A tryptophan on one of the target's strands marked the binding site, and the binder laid a strand of its own alongside it. The target was a DUF6957 domain-containing protein from Pseudomonadaceae, possibly a single domain of it, and the starting design was a 78-residue minibinder. All structures and outcomes here were predicted by a model, and none came from an experiment.

Target sequence: MKLQFLDISGNQKALEIADFLWGKAPAINGTDLSRDEILHELHRRNTTKQYCLVKDWTLVELEMSDEARQHIEADGFVARLIHANEVVEDSAGRFLPGYWVRSSLQQRYEGDGFFETRSTIYVLLGIGRHKKVRDDIVYSIRP

Starting design: SEEAEKRLKEAGRELDEAAKEFLEAYQRAMKVRRRLAIGFSEEEYAVPPVEELKEAEKNFKDAYFKFLEKREKFEKAQ

Predicted starting complex, target first:
Amino acid sequence: MKLQFLDISGNQKALEIADFLWGKAPAINGTDLSRDEILHELHRRNTTKQYCLVKDWTLVELEMSDEARQHIEADGFVARLIHANEVVEDSAGRFLPGYWVRSSLQQRYEGDGFFETRSTIYVLLGIGRHKKVRDDIVYSIRP
Amino acid sequence: SEEAEKRLKEAGRELDEAAKEFLEAYQRAMKVRRRLAIGFSEEEYAVPPVEELKEAEKNFKDAYFKFLEKREKFEKAQ
Repeated sequence: MKLQFLDISGNQKALEIADFLWGKAPAINGTDLSRDEILHELHRRNTTKQYCLVKDWTLVELEMSDEARQHIEADGFVARLIHANEVVEDSAGRFLPGYWVRSSLQQRYEGDGFFETRSTIYVLLGIGRHKKVRDDIVYSIRP
Repeated sequence: SEEAEKRLKEAGRELDEAAKEFLEAYQRAMKVRRRLAIGFSEEEYAVPPVEELKEAEKNFKDAYFKFLEKREKFEKAQ
């Protein structure tokens, strides 16, 4: 009985994507700093990277083989990224408020809400989700 | 019992309908997202929140949670 209904049209991929997007996951803190405090902190760090303030975000731990993970780490990155449903402000004007965004891989993150990639510091506003997701599921949501 | 079998058949029918609606909503949302997505680098991309996308994503989300509700009901009826 159960298999008869669940085998309709390959639902498994859709379920894994929906679970990534809206499934339950532990809550984690980003930052509660105001915009002015954020800009001050970015100036203090003396960075030339763009910044992007986001809400409704997920810190994604990418699940992959040990070999793939070691290659990422050898390049100076960590197999983590940010998926956010609401851009608040992008310093480069790449997207308007309300845009959805997926970051590139983590270069540096100390749990303080300032998630650094090669090009961008994603500032994680308020509370987000922390979720382990297979890399093929995350990357199947592509442009 | 006859009543238990009726509840199982009804829950199964509801789950099958929800599964179909979920897959259709998923396919539509992914089609809209792919058409609207903007890449700004090889590594990063964004999707503008136009009304068509908002509607498609809302329908996909709603169908997902409805599917989960019907799946739980069906599992309890077994």

The binder's second strand made backbone hydrogen bonds to that tryptophan, W100, and to target R102. Its two helices lay against a helical patch that included target A14, L15, A18 and W22. Replacements below always refer to the binder.

Round 1 made the replacements F40L, in the first strand against target R94 and F95, and F67Y, in the second helix against target L6 and L15. The design ranked about level with the start and was not kept. Leucine preserved the contacts at 40, while the more polar tyrosine held only target L15.

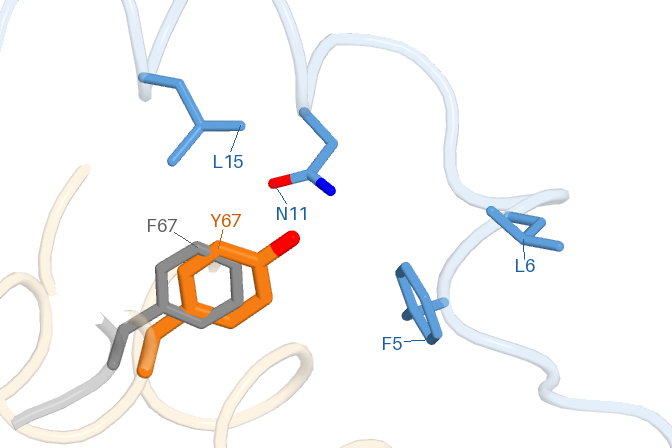
F67Y beside target F5, L6, N11 and L15, with the old side chain gray, the new one orange and target residues blue. Only one of the repeated predictions is pictured each time, with dashes for its possible hydrogen bonds; the text counts only contacts that most of the models share.

Round 2 combined F22L, in the first helix facing target A14, L15 and A18, with K61R, in the second helix beside target W22. The pair was expected to help, and this became the best design so far. Leucine reached only target L15, arginine stayed on the tryptophan, and binder Y64 gained a hydrogen bond to target D19. That bond or arginine's flat end against the ring may have contributed, though neither replacement was tested alone.

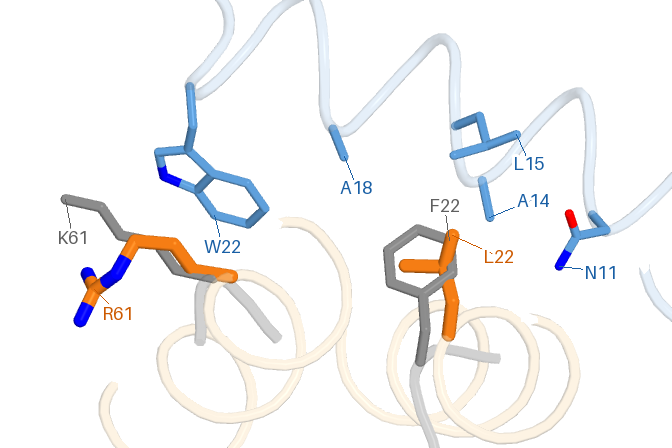
F22L and K61R with target N11, A14, L15, A18 and W22.

Round 3 tried K9Q, F40H and F65N. The lysine had grazed target M1, binder F40 had covered target R94 and F95, and binder F65 had met target W22. The result ranked lower and was dropped. None of the new residues held a contact, and binder R34 left target P143. Trading hydrophobic rings for polar groups was the likely cost.

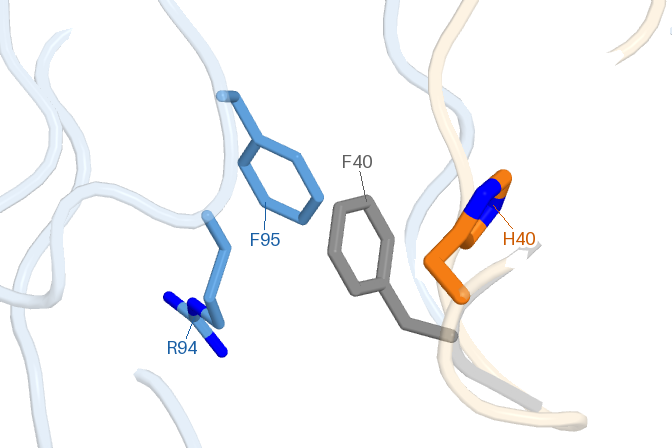
F40H with target R94 and F95.

In round 4 came E44L, Y45D and E57M. On the second strand, E44 had touched target S103 and hydrogen-bonded to target Y122, and Y45 had lain against target R102 and R142. Binder E57 had brushed target W22 and W100. The ranking hardly moved, so the best design so far stood. Leucine reached target F95 and methionine settled on target W22, perhaps offsetting the lost Y122 bond and R142 contact. Aspartate kept the strand pairing.

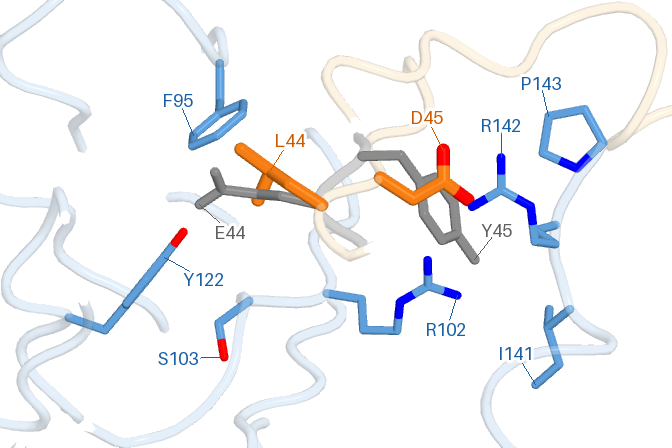
Y45D and E44L with target F95, R102, Y122 and R142.

Round 5 paired L22F, at the leucine touching target L15, with F65Y, at the ring on target W22. This was expected to be a weaker binder and was set aside. Phenylalanine regained target A14 and A18, and tyrosine hydrogen-bonded to the backbone of target W22, but binder A19 and L23 lost hold of target N11 and G10. The first helix may have shifted, though the blame could not be assigned.

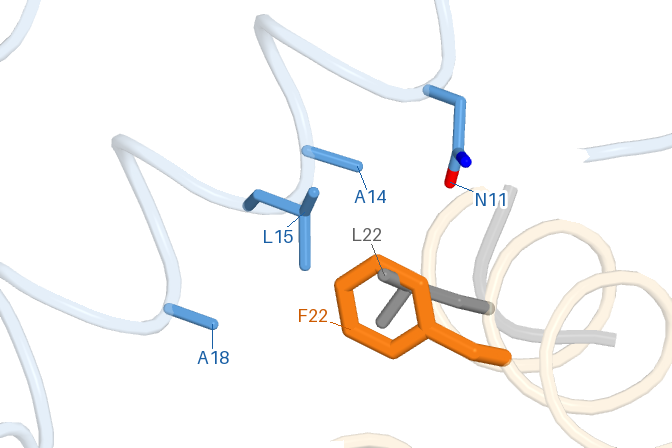
L22F with target N11, A14, L15 and A18.

Round 6 introduced R34Y, I38A and F74N, whose original residues had touched target P143, Y99 (lightly) and L3, respectively. By the model, the design was less likely to bind, and it was discarded. All these contacts vanished, as did those of binder D16, A19 and K20 with target L3 and F5, suggesting a looser grip on the target's N-terminus.

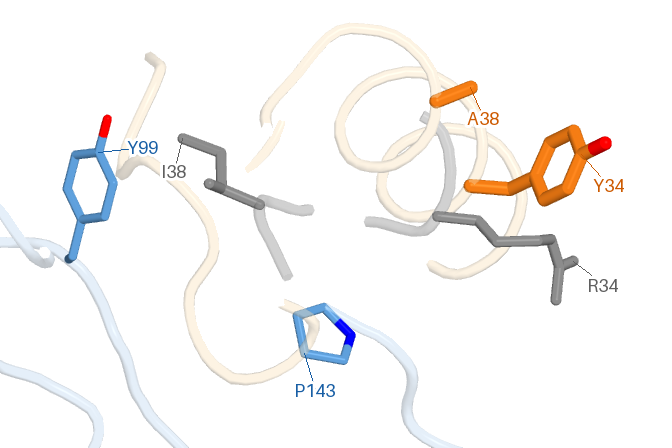
R34Y and I38A with target Y99 and P143.

Round 7 enlarged two strand residues with F40W, over target R94 and F95, and V47Y, whose backbone paired with target W100. No clear change in binding was predicted, and neither was kept. Tryptophan retained the old partners, while tyrosine leaned on target W100 and hydrogen-bonded to the backbone of target I141. Both positions apparently had room to spare.

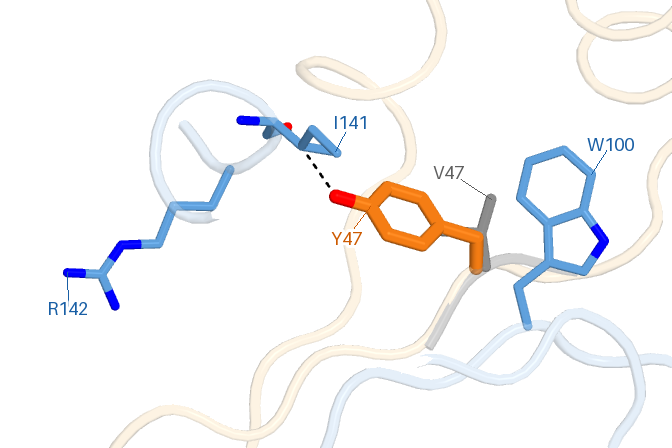
V47Y with target W100, I141 and R142.

Round 8 brought together L22F, E44I and L53F. Binder L22 had touched target L15, E44 had met target S103 and Y122, and L53, in the second helix, had rested on target W100. The design ranked higher and became the best design so far. Position 22 again spanned target A14, L15 and A18, isoleucine moved onto target F95, and the new ring at 53 met target W100. Hydrogen bonds to target N11, D19 and Y122 disappeared, so better hydrophobic packing was a plausible explanation, without any one replacement earning the credit.

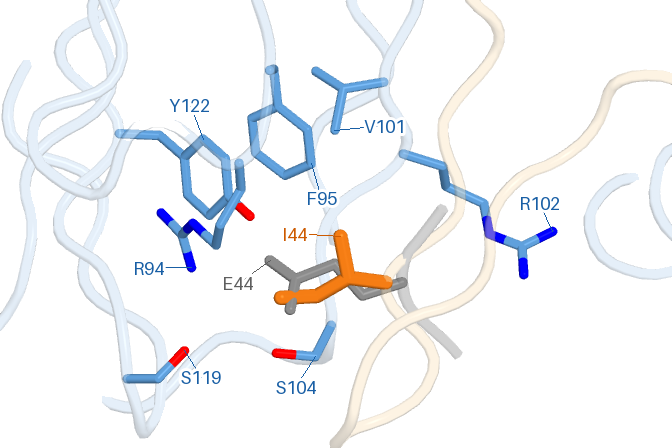
E44I with target R94, F95, V101 and Y122.

Round 9 tested E42F, at a loop residue with no lasting partner, and Y45F, at the tyrosine now nestled among target W100, R102, I141, R142 and P143. The pair was expected neither to help nor to hurt and was left behind. Binder F42 found target R118 and S119, while F45 retained only target R102 and P143, possibly an even trade.

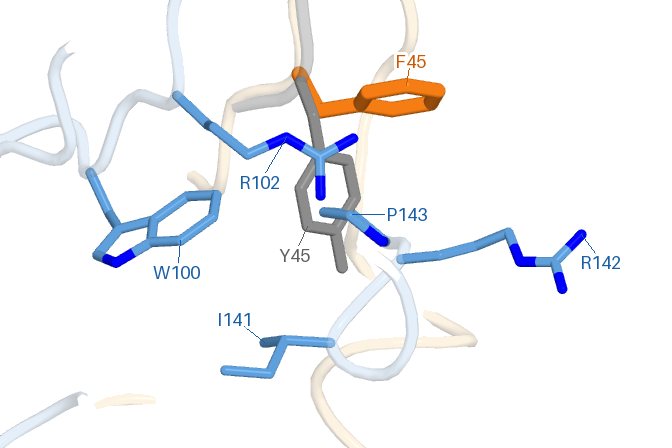
Y45F with target W100, R102, I141, R142 and P143.

Round 10 altered the second helix with F53W, R61N and F74L, at residues that had touched target W100, W22 and L3, respectively. A weaker binder was predicted, and the best design so far stayed. The tryptophan lost target W100, perhaps being too bulky. Asparagine still met target W22, and leucine switched to target L6.

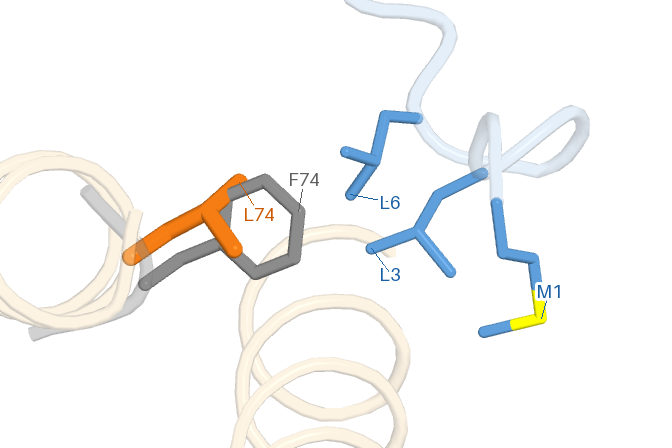
F74L with target M1, L3 and L6.

Round 11 turned to the first helix with K9R, D16S and F22I. The old residues had skimmed target M1, touched target F5, and covered target A14, L15 and A18, respectively. The design ranked much the same and was not adopted. Arginine found no partner, serine grazed target L6, and isoleucine met target N11 and L15. New contacts from binder L8, A19 and Y26 may have compensated.

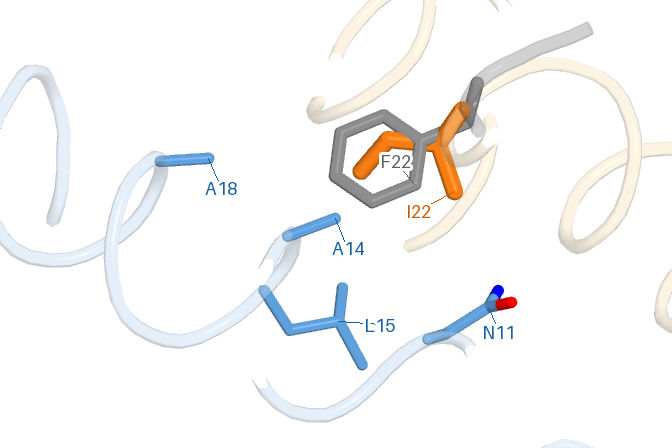
F22I with target N11, A14, L15 and A18.

Round 12 joined L23E, beside target N11, and Y26K, over target A14 and I17, with Y45F in the pocket around target R102. By the model, binding was about as likely as before, and nothing was carried forward. Glutamate made only glancing contacts, lysine kept target A14, and phenylalanine held target R102, R142 and P143. This edge of the helix seemed to tolerate charge.

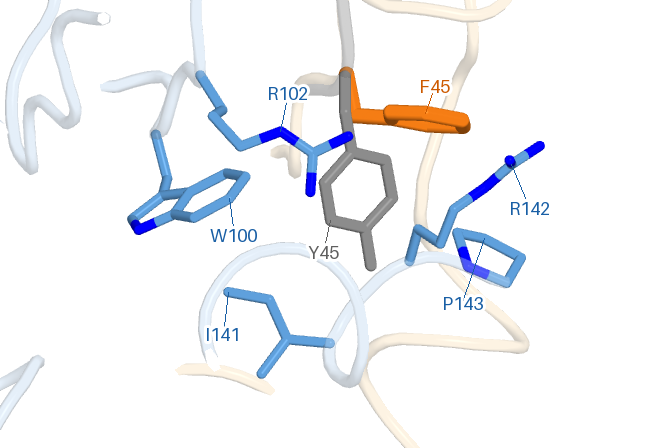
Y45F among target W100, R102, I141, R142 and P143.

Round 13 took Y45F, in that same pocket, with E55K, at a second-helix residue clear of the target. The ranking was essentially unchanged, as was the best design so far. Lysine also made no contact, and phenylalanine kept target R102 and R142, suggesting that the tyrosine hydroxyl was dispensable.

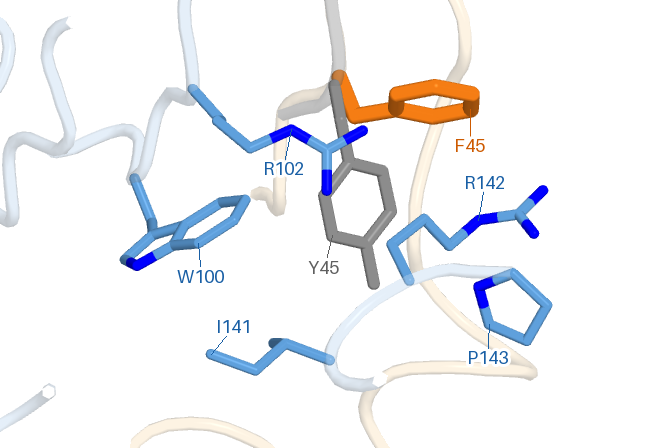
Y45F beside target W100, R102, I141, R142 and P143.

Round 14 made K20Y, F22Y and V47A. Binder K20 had touched target F5, F22 had covered target A14, L15 and A18, and V47 had lain along target W100. The set was expected to hurt badly and was rejected. Binder Y20 had no partner, Y45 lost its packing against target R102, and A47 stayed paired with W100. Binder Y22 hydrogen-bonded to the backbone of target A14 and L15. Burying that hydroxyl in a nonpolar patch may have been costly, but the other replacements could equally have mattered.

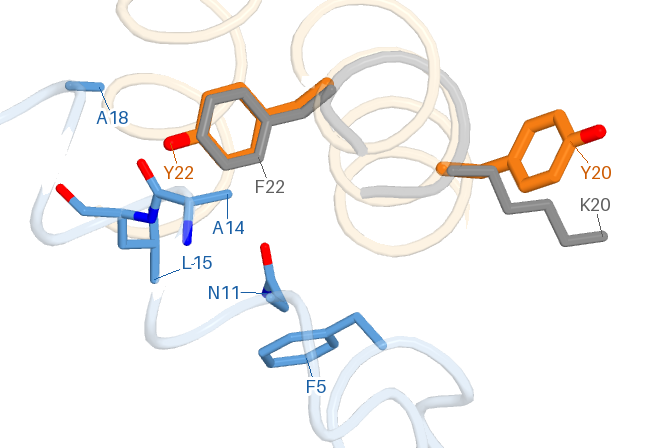
F22Y and K20Y with target F5, N11, A14, L15 and A18.

Round 15 tried L23F, next to target N11, and A46V, on the second strand against target F95 and V101. The design was predicted to bind about as well and was not kept. Phenylalanine shifted to target G10 and valine added target Y99, so the extra bulk seemed to fit without benefit.

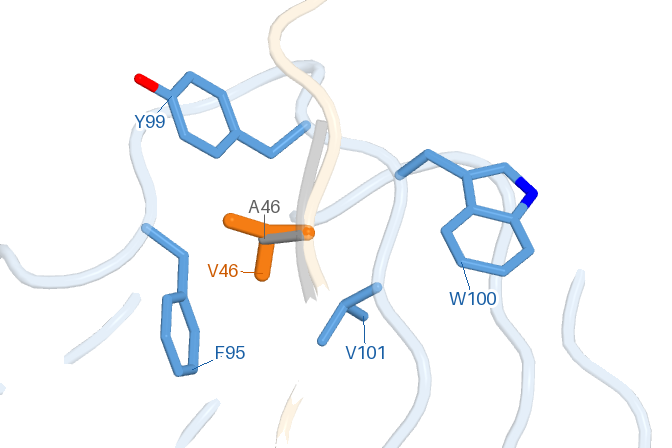
A46V with target F95, Y99, W100 and V101.

Round 16 combined F22L, over target A14, L15 and A18, with E43P, at a strand residue brushing target R102 and S103. It ranked no higher or lower, and both were dropped. Leucine again touched only target L15, and proline stayed peripheral. Binder E42 gained a hydrogen bond to the backbone of target R118, while R34 left target P143. Leucine at 22 thus appeared to offer no general advantage.

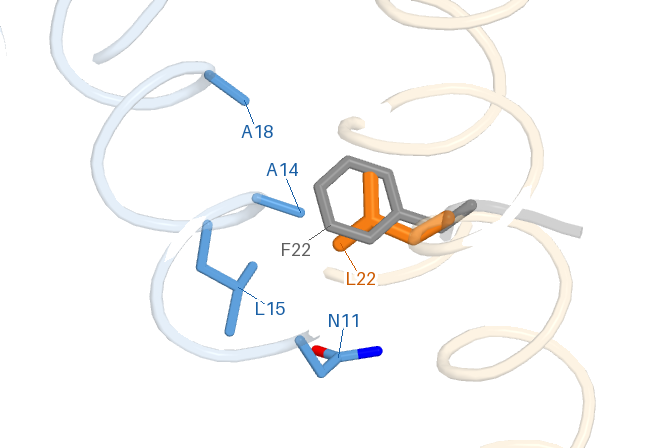
F22L with target N11, A14, L15 and A18.

Round 17 added Y26S, at the ring over target A14 and I17, to E42F in the unengaged loop and Y45F in the pocket around target R102. Little difference was expected, and the best design so far remained. Positions 42 and 45 behaved as in round 9. Serine just reached target A14, and binder M30 took up target I17, perhaps covering for the missing ring.

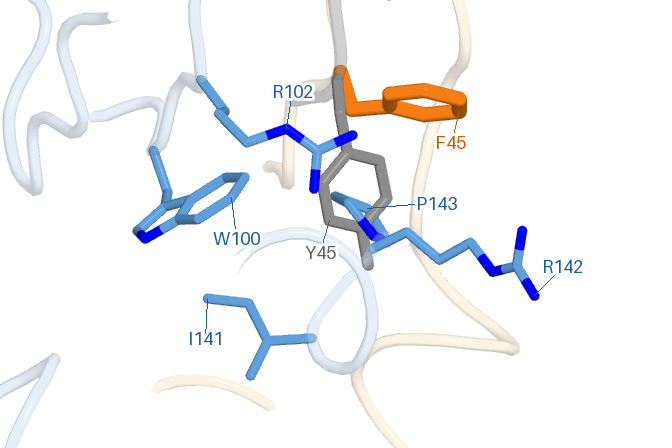
Y45F near target W100, R102, I141, R142 and P143.

The best design overall came from round 8. It carried E44I, L53F and K61R, ranked higher than the start, and had a confidently predicted interface.

Final design: SEEAEKRLKEAGRELDEAAKEFLEAYQRAMKVRRRLAIGFSEEIYAVPPVEEFKEAEKNFRDAYFKFLEKREKFEKAQ

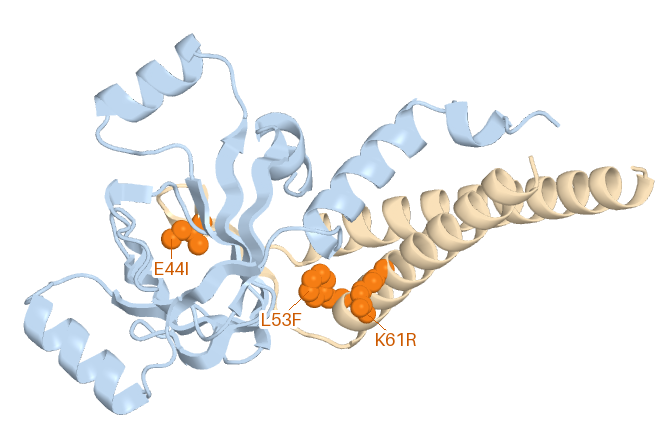
The whole final complex, with the target pale blue, the binder pale orange and side chains that differ from the start as orange spheres.

The predictions favored a binder that paired the backbone of positions 45 and 47 with target R102 and W100, where side chains could vary, and surrounded that pairing with hydrophobic contacts. Target F95 suited a large nonpolar residue at binder 40 and, in the best combination, isoleucine at 44, while target W100 suited phenylalanine at 53. On the helical patch, the favored design placed binder F60, R61 and F65 around target W22, Y64 on target L15 and A18, and F67 and F74 near the target's N-terminus. Binder position 22 accepted phenylalanine, leucine or isoleucine, and 23, 26, 42 and 55 were permissive.

The predictions argued against polar residues at binder 40, 65 and 74, tryptophan at 53 and, most strongly, the combination of K20Y, F22Y and V47A. Each warning came from grouped replacements, so the individual causes remained uncertain. Extra hydrogen bonds alone were no reliable route to stronger predicted binding.